Designing a nanobody against a Halococcus DUF2087 protein

The target was a DUF2087 domain-containing protein from Halococcus, possibly a single domain of it: MPVSGQDWEEDGMKRNSIVGKISRFLENDHPKAHSISDIMVEFKEKNSDFPDREYIAVRVELLLNSGDIEARYLEDEDRFYYRSAED

The starting nanobody, numbered sequentially along its chain, was: QVQLQESGGGLVQPGGSLRLSCAASGRTFSTYLSSWFRQAPGKEREFVATAFWSGGITFYADSVQGRFTVSRDNAKNTVYLQMNSLKPEDTAVYYCAIGPLSSVTFREAYWGQGTQVTVSS

Here is the predicted structure of the unmutated complex.
Amino acid sequence: MPVSGQDWEEDGMKRNSIVGKISRFLENDHPKAHSISDIMVEFKEKNSDFPDREYIAVRVELLLNSGDIEARYLEDEDRFYYRSAED
Amino acid sequence: QVQLQESGGGLVQPGGSLRLSCAASGRTFSTYLSSWFRQAPGKEREFVATAFWSGGITFYADSVQGRFTVSRDNAKNTVYLQMNSLKPEDTAVYYCAIGPLSSVTFREAYWGQGTQVTVSS
């Protein structure tokens, strides 16, 4: 179905891009928090082209910069976990 | 391979300030976290602060929030920890650690040798 040019650009970037897929996954699974490895598993199950760890991590940092997600260091896990930000 | 060298530690009175530096060599920072940990005698190593590579995003342990500031100078491949309002309980060896953003634990990060901070009257 056709959509407006602006809707396509904004919505398409969020829904179809890897950044958008990560954001939507974290929103849908809120309030659960996920490590980079958890996000990689989600992507690997849904894509034949497996994004590597660094590729996923860069997109997570973009979402942190935009304020769409939040992060916390968990001492018992010795790593950061991420979830959708509450707004 | 990355080599890390901390500096800037020393003896300071309560309420004082210190700025720690961690100079990295071997390669530039990329999507790595730049973190500070500390370990007091007889205690487990604890997380202090982290700076993410792009965007300047930072995180702090509750015990140092509002007193410590982590930052970095990418041109110098150096990360800093500004420590203000120091307390005796901040006494520890401070370690710089650089590792990926991924789920890999900081056990697999590159670590410096540590710099002693002593807060004492």
């Amino acid at each position: 179905m056709p959509v407006s040019g602006q809707d396509w650009e904004e919505d398409g970037m969020k829904r179809n891009s890897i950044v958008g897929k990560i954001s939507r996954f974290l929103e849908n699974d809120h309030p659960k928090a996920h490590s980079i490895s958890d996000i990689m598993v989600e992507f690997k199950e849904k894509n034949s082209d497996f994004p590597d760890r660094e590729y996923i991590a860069v997109r997570v940092e973009l979402l942190l910069n935009s304020g769409d997600i939040e992060a916390r260091y968990l001492e018992d896990e010795d790593r950061f976990y991420y979830r959708s930000a509450e707004d | 391979q990355v080599q890390l060298q901390e500096s800037g530690g020393g003896l300071v009175q309560p309420g004082g300030s210190l700025r720690l530096s961690c100079a990295a060599s071997g390669r530039t920072f990329s999507t790595y976290l730049s973190s500070w940990f500390r370990q007091a005698p007889g205690k487990e190593r604890e997380f202090v602060a982290t700076a993410f590579w792009s965007g300047g995003i930072t995180f702090y342990a509750d015990s140092v929030q509002g007193r410590f500031t982590v930052s970095r100078d990418n041109a110098k491949n150096t990360v800093y920890l500004q420590m203000n309002s120091l307390k005796p309980e901040d006494t520890a060896v401070y370690y710089c650690a650089i590792g990926p953003l991924s789920s890999v634990t900081f056990r697999e990060a590159y670590w410096g040798q540590g710099t002693q901070v002593t807060v004492s009257s």

All structures and binding outcomes described here were predicted by computation, and none was measured.

Variant 1. The replacement F59I was made in CDR2 of the starting nanobody, which served as the first template. The model could not place that nanobody reliably on the target, so Phe59 had no known partners. Predicted binding moved upward. Ile59 packed against the target's strand residues Ala71 and Phe80, suggesting that an aliphatic side chain suited this hydrophobic patch better than an aromatic ring. The variant became the template.

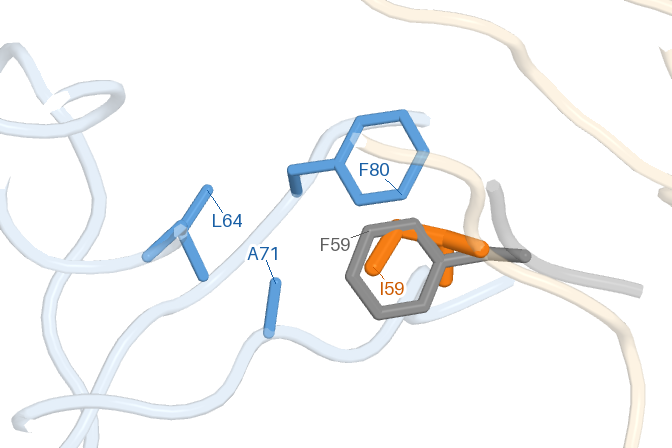
F59I with target Leu64, Ala71 and Phe80, with the old side chain in gray, the new one in orange and target residues in blue. Each close-up shows one of several predicted models, with close polar atoms joined by dashes; the text counts only contacts that most of the models share.

Variant 2. F52Y added a hydroxyl to a CDR2 ring that had rested against Glu61 and Leu64 on a target helix. The predicted change in binding was a decrease. No dependable pose emerged, perhaps because the hydroxyl lacked room or a hydrogen-bonding partner. The template was kept.

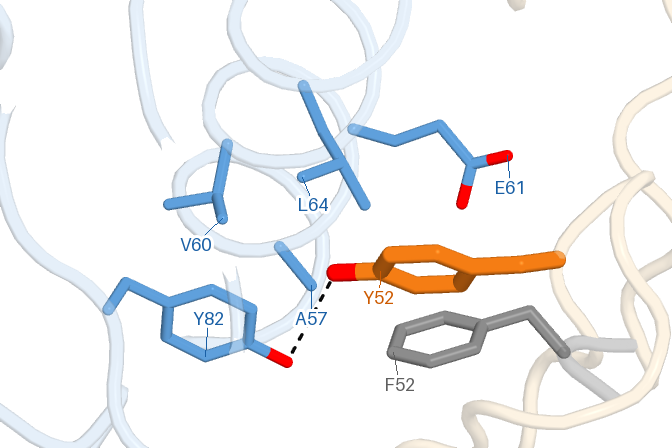
F52Y with target Ala57, Val60, Glu61, Leu64 and Tyr82.

Variant 3. F52W and S54L in CDR2 were combined with L101F in CDR3. Phe52 had packed against the target's Glu61 and Leu64, Ser54 had hydrogen-bonded to its Glu61 through both side chain and backbone, and Leu101 had touched its Ala57. Versus the template, the variant was predicted to bind worse, and it was dropped. Its placement was uncertain. Three bulkier side chains may have crowded the helix, and the serine hydroxyl was gone, but these effects could not be separated.

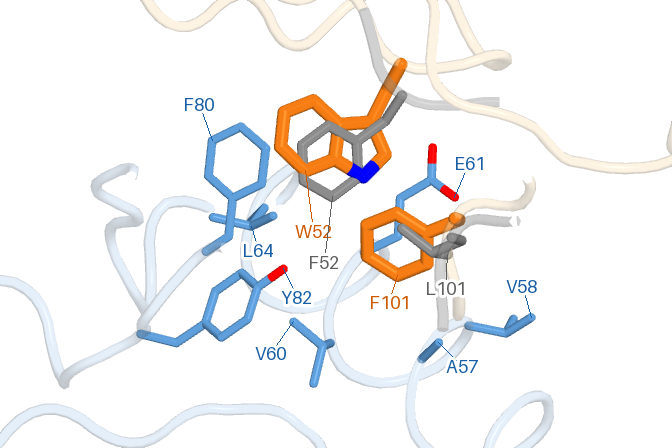
F52W and L101F with target Ala57, Val58, Val60, Glu61, Leu64, Phe80 and Tyr82.

Variant 4. F52L came with the CDR3 replacements V104Y and T105A. Phe52 had lain against the target's Glu61 and Leu64, the backbone of Val104 had hydrogen-bonded to its Arg79, and Thr105 had packed against its Asp78. By the model's reckoning, this was a far weaker binder than the template, which stayed in place. No credible complex was obtained. Loss of the flat ring at binder position 52 was a plausible cause, though it was not tested alone.

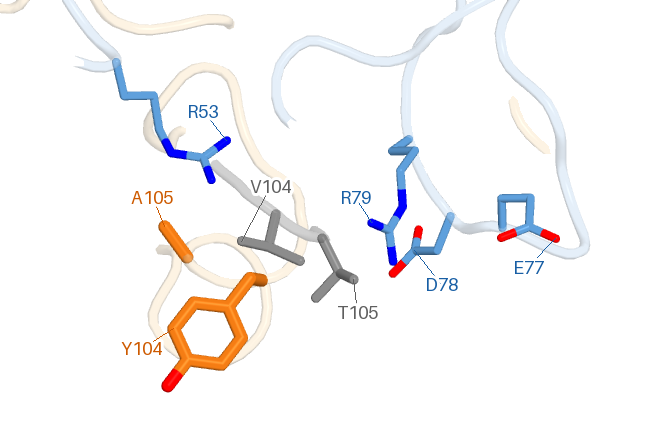
V104Y and T105A, laid onto the template's pose, with target Arg53, Glu77, Asp78 and Arg79.

Variant 5. S30K in CDR1 accompanied F52S and W53R in CDR2. Ser30 had only grazed the target's Glu54, Phe52 had covered its Glu61 and Leu64, and Trp53 had packed against and hydrogen-bonded to its Glu61. The replacements were predicted to weaken binding greatly and were discarded. The model found no convincing pose. Although positive charges might seem suited to a glutamate-bearing helix, they apparently could not make up for the removal of two aromatic side chains.

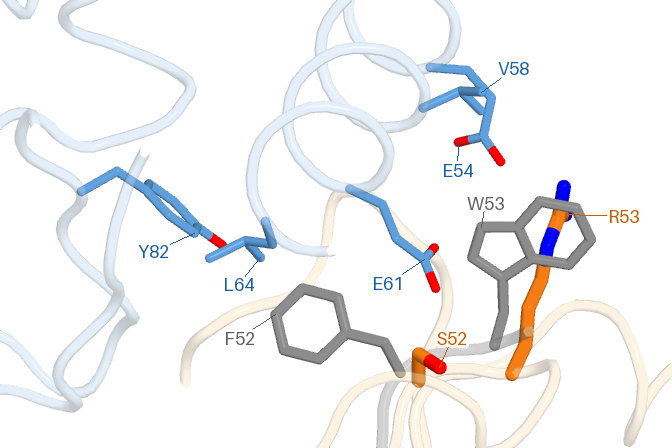
F52S and W53R, laid onto the template's pose, with target Glu54, Val58, Glu61, Leu64 and Tyr82.

Variant 6. L101R put a long, charged side chain where leucine had packed against the target's Ala57. It yielded a binder predicted to be about equivalent to the template. Arg101 formed a salt bridge with the target's Glu54 and packed against that residue and Val58. Elsewhere, the binder's Thr31 and Trp53 lost hydrogen bonds to target Glu54 and Glu61, respectively, and its Leu33 left target Phe80. Gains and losses seemed to cancel, and the template was retained.

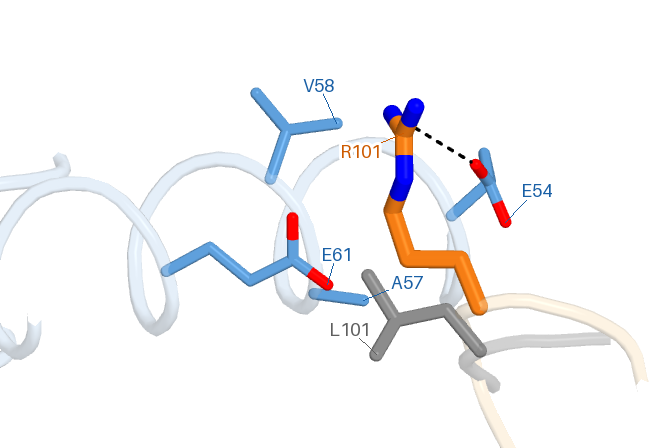
L101R with target Glu54, Ala57, Val58 and Glu61.

Variant 7. V104L and T105D altered neighboring CDR3 residues. Val104 had made a backbone hydrogen bond to the target's Arg79, and Thr105 had leaned on its Asp78. Per the model, binding moved neither up nor down appreciably. Leu104 merely brushed the target's Arg53 and Arg79, Asp105 found no lasting partner, and the binder's Phe106 lost its backbone hydrogen bond to target Asp78. The original contacts here therefore appeared to contribute little. Neither replacement was kept.

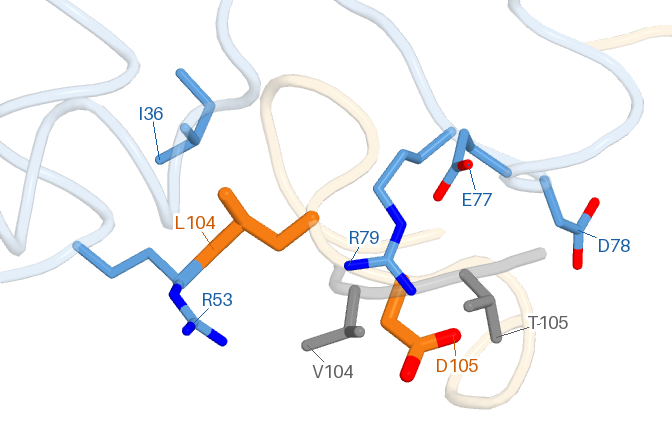
V104L and T105D with target Ile36, Arg53, Glu77, Asp78 and Arg79.

Variant 8. F106L removed a CDR3 ring that had packed against the target's Tyr73 and Phe80, at a residue whose backbone had hydrogen-bonded to target Asp78. The model showed essentially no change in binding. Leu106 made only glancing contact with that aspartate, so the contacts did not explain why the loss of aromatic packing cost so little. The template kept Phe106.

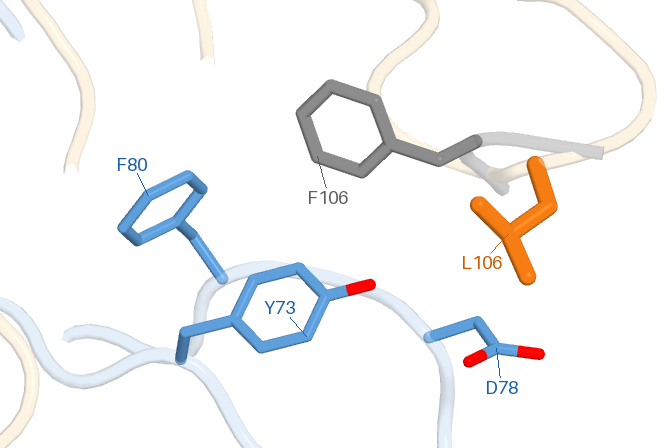
F106L with target Tyr73, Asp78 and Phe80.

Variant 9. S102Y and V104Y placed two tyrosines in CDR3. Ser102 had touched the target's Arg53, and Val104 had bonded through its backbone to target Arg79. Versus the template, the variant was expected to bind about equally well. Tyr102 packed against the target's Arg53 and Glu54, and Tyr104 preserved the backbone bond, while the binder's Ile59 lost contact with target Ala71. This stretch of the loop seemed to accept bulk without profiting from it, and the template was unchanged.

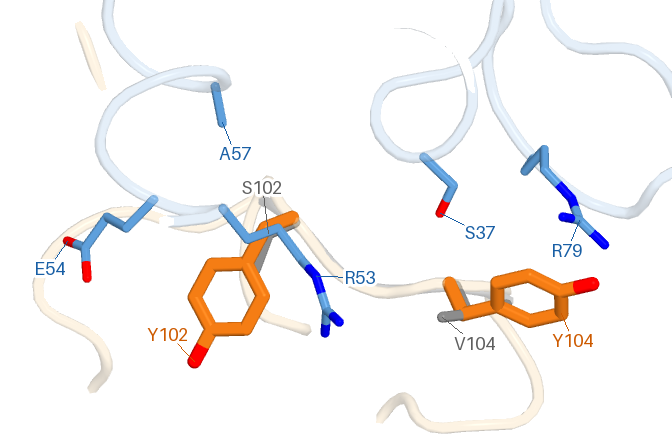
V104Y and S102Y with target Ser37, Arg53, Glu54, Ala57 and Arg79.

Variant 10. T50M and I57Q in CDR2 were joined by T105Q in CDR3. Thr50 had packed against the target's Phe80, Ile57 against its Leu64 and Asn65, and Thr105 against its Asp78. The model rated the variant a much weaker binder than the template, and it was set aside. It could not be positioned with confidence. A longer side chain against the target's Phe80, or a polar one against its Leu64, may have disrupted the hydrophobic packing.

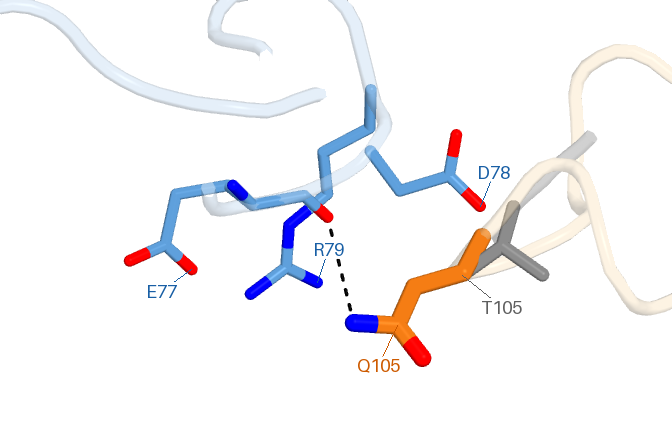
T105Q with target Glu77, Asp78 and Arg79.

Variant 11. S54R and V104E introduced opposite charges into CDR2 and CDR3. Ser54 had hydrogen-bonded to the target's Glu61, and the Val104 backbone to its Arg79. The pair was predicted to strengthen binding. Arg54 kept a backbone bond to target Glu61 and packed against it and Leu62. Glu104 formed salt bridges with the target's Arg53 and Arg79, packed against its Ile36 and Ser37, and hydrogen-bonded to their backbone and to the serine side chain. The binder's Thr31, Trp53 and Phe106 lost hydrogen bonds to target Glu54, Glu61 and Asp78, respectively. A carboxylate meeting arginines and hydrogen-bond donors offered a likely explanation for the gain, although neither replacement was tested alone. Both entered the new template.

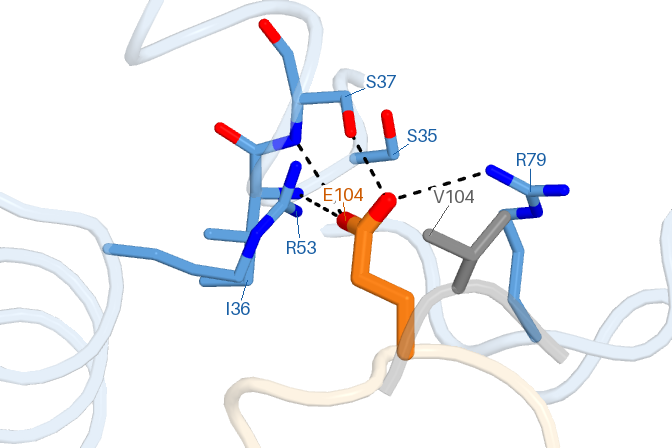
V104E with target Ser35, Ile36, Ser37, Arg53 and Arg79.

Variant 12. F52I was combined with T105Y and F106G. Phe52 had packed against the target's Glu61, Leu64 and Phe80, Thr105 had skimmed its Asp78 and Arg79, and Phe106 had lain against its Tyr73 and Phe80. The result was predicted to be a far looser binder, and it was not carried forward. No reliable pose remained. Removing both rings probably stripped much of the cover from the target's Phe80, and glycine may also have made CDR3 more flexible.

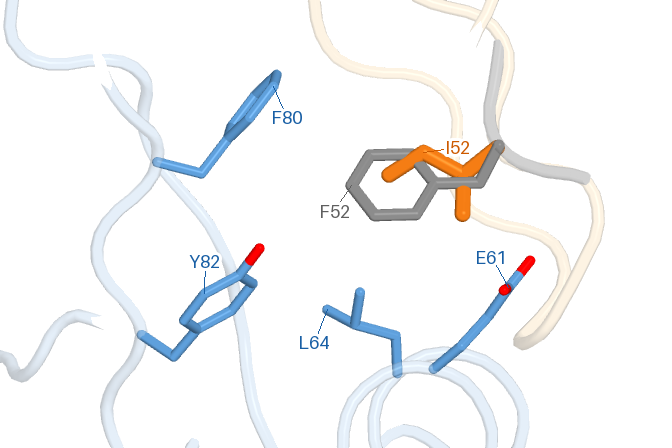
F52I, laid onto the template's pose, with target Glu61, Leu64, Phe80 and Tyr82.

Variant 13. L101V shortened the CDR3 side chain that had packed against the target's Ala57. Per the model, binding moved sharply downward, and the template stood. The complex could no longer be modelled with confidence. With the surrounding residues of this template, valine may have been unable to settle against the helix, but the contacts did not account for so large a drop.

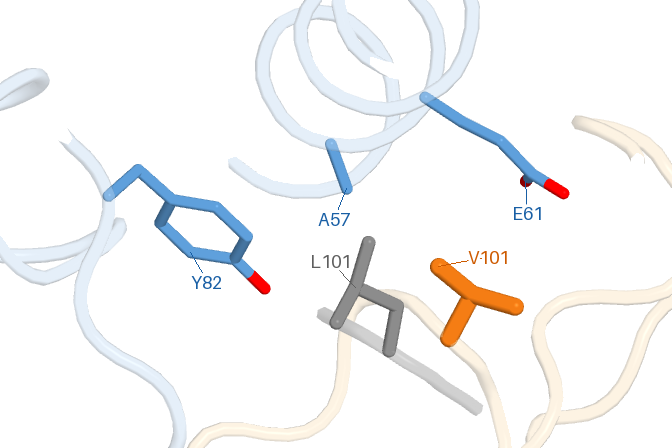
L101V, laid onto the template's pose, with target Ala57, Glu61 and Tyr82.

Variant 14. L33I in CDR1 came with S102V and E104K. Leu33 had packed against the target's Phe80, and Ser102 had touched its Arg53 and hydrogen-bonded to its Glu54. Glu104 had engaged the target's Ile36, Ser37, Arg53 and Arg79. The computed change in binding was a large decrease, and the variant was rejected. Its position on the target was unresolved. Lysine facing two arginines was the likeliest cause, since repulsion would replace the salt bridges, but the other replacements may have contributed.

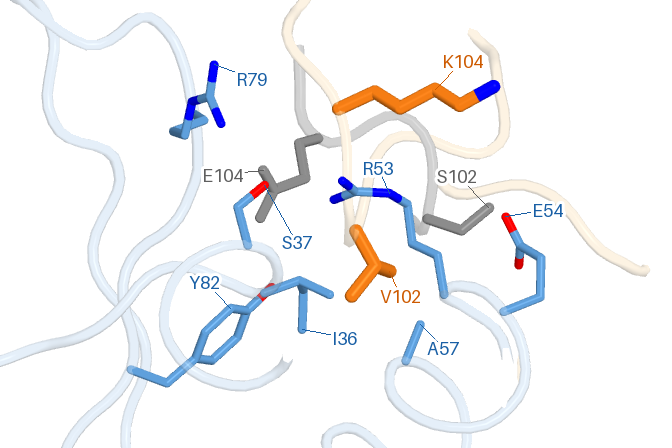
E104K and S102V with target Ile36, Ser37, Arg53, Glu54, Ala57, Arg79 and Tyr82.

Variant 15. I57V, I59L and L101V exchanged three aliphatic side chains. Ile57 had packed against the target's Leu64 and Asn65, Ile59 against its Ala71 and Phe80, and Leu101 against its Ala57. Versus the template, the variant was predicted to bind far better, and it became the new template. Val57 kept the earlier partners and added packing and a backbone hydrogen bond with target Glu61. Leu59 held the same patch, while Val101 now lay against target Arg53 and Glu54. In CDR1, Ser30 and Thr31 gained hydrogen bonds to target Glu54, and Thr31 also packed against it. The binder's Asp62 lost a salt bridge with target Arg72, and its Arg54 and Ser102 stopped packing against target Glu61 and Arg53, respectively. Because L101V alone had been harmful, the CDR2 replacements may have reseated the nanobody in a way that accommodated valine.

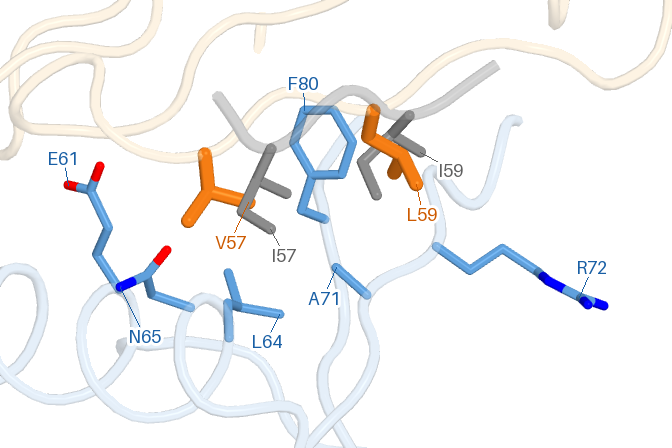
I57V and I59L with target Glu61, Leu64, Asn65, Ala71, Arg72 and Phe80.

Variant 16. S30R was paired with F106Y. Ser30 had hydrogen-bonded to the target's Glu54, while Phe106 had packed against its Tyr73, Asp78 and Phe80 and made backbone hydrogen bonds with that aspartate. By the model's reckoning, this was a much weaker binder, so the template was kept. No trustworthy pose was found. Either the long arginine or the added hydroxyl may have been too large for the reseated interface.

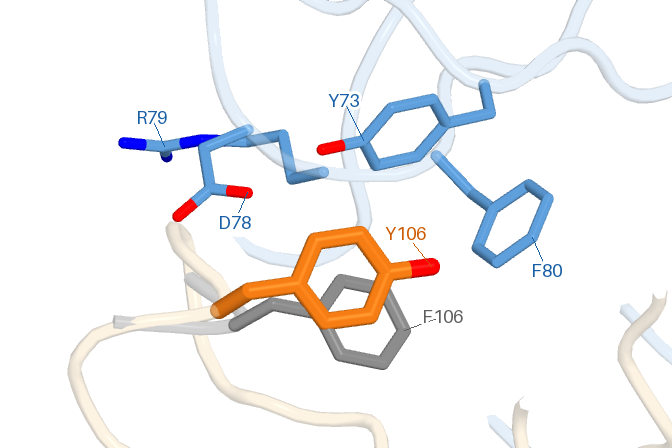
F106Y, laid onto the template's pose, with target Tyr73, Asp78, Arg79 and Phe80.

Variant 17. T31D replaced a CDR1 threonine that had packed against and hydrogen-bonded to the target's Glu54. It was predicted to weaken binding greatly and was not adopted. Asp31 made no persistent contact, and neighboring Ser30 also lost its bond to that glutamate. The binder's Phe47 and Phe52 left target Phe80 and Ala71, respectively, while its Leu59 and Ser102 picked up target Arg72 and Arg53. Repulsion between the carboxylates probably pushed CDR1 away and shifted the whole interface.

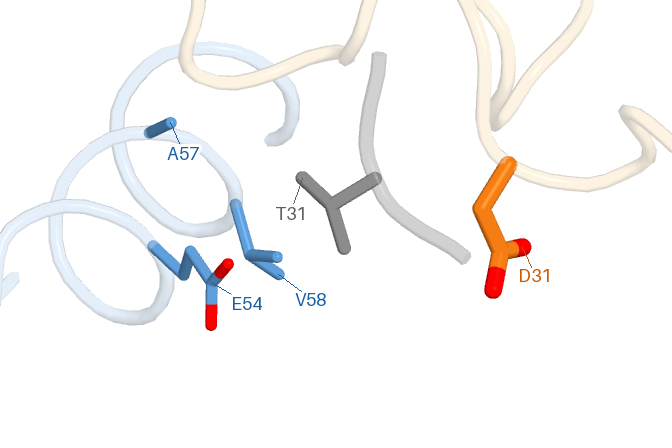
T31D with target Glu54, Ala57 and Val58.

The best design was variant 15, which had a confidently modelled interface and was predicted to bind far better than the start. It carried S54R, I57V, F59L, L101V and V104E: QVQLQESGGGLVQPGGSLRLSCAASGRTFSTYLSSWFRQAPGKEREFVATAFWRGGVTLYADSVQGRFTVSRDNAKNTVYLQMNSLKPEDTAVYYCAIGPVSSETFREAYWGQGTQVTVSS

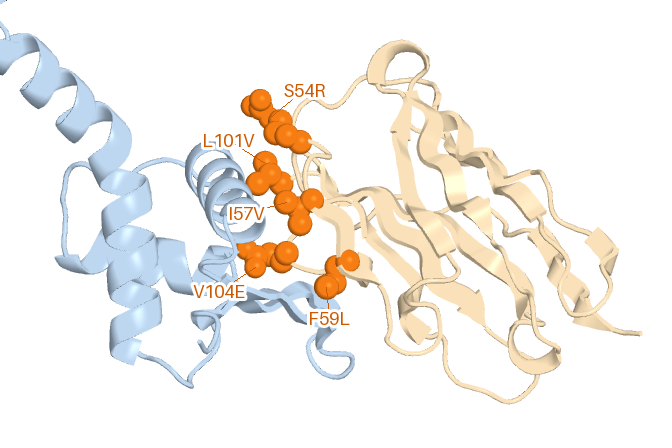
The final complex, with the target in pale blue, the binder in pale orange and the side chains that differ from the start as orange spheres.

The predictions favored a binder that covered the target's Leu64, Ala71, Tyr73 and Phe80 with closely fitting, largely hydrophobic side chains. Phe52 was central, and every variant that replaced it fared worse, even with tyrosine. Leu33, Thr50 and Phe106 completed the cover with framework Phe37 and Phe47, while aliphatic residues suited binder positions 57 and 59. Val101 was favored only in company with Val57 and Leu59.

Around that core, the predictions favored matching the target's charges. The binder's Glu104 met target Arg53, Arg79 and Ser37, and its framework Arg45 paired with target Asp78. Trp53 and the adjoining CDR2 backbone held target Glu61, while Ser30, Thr31 and Arg54 engaged target Glu54. The model argued against an acid at binder position 31 and, less directly, against a base at 104, long basic residues at 30 and a polar residue at 57. Extra bulk or an added salt bridge brought no predicted benefit when it came at the cost of existing contacts.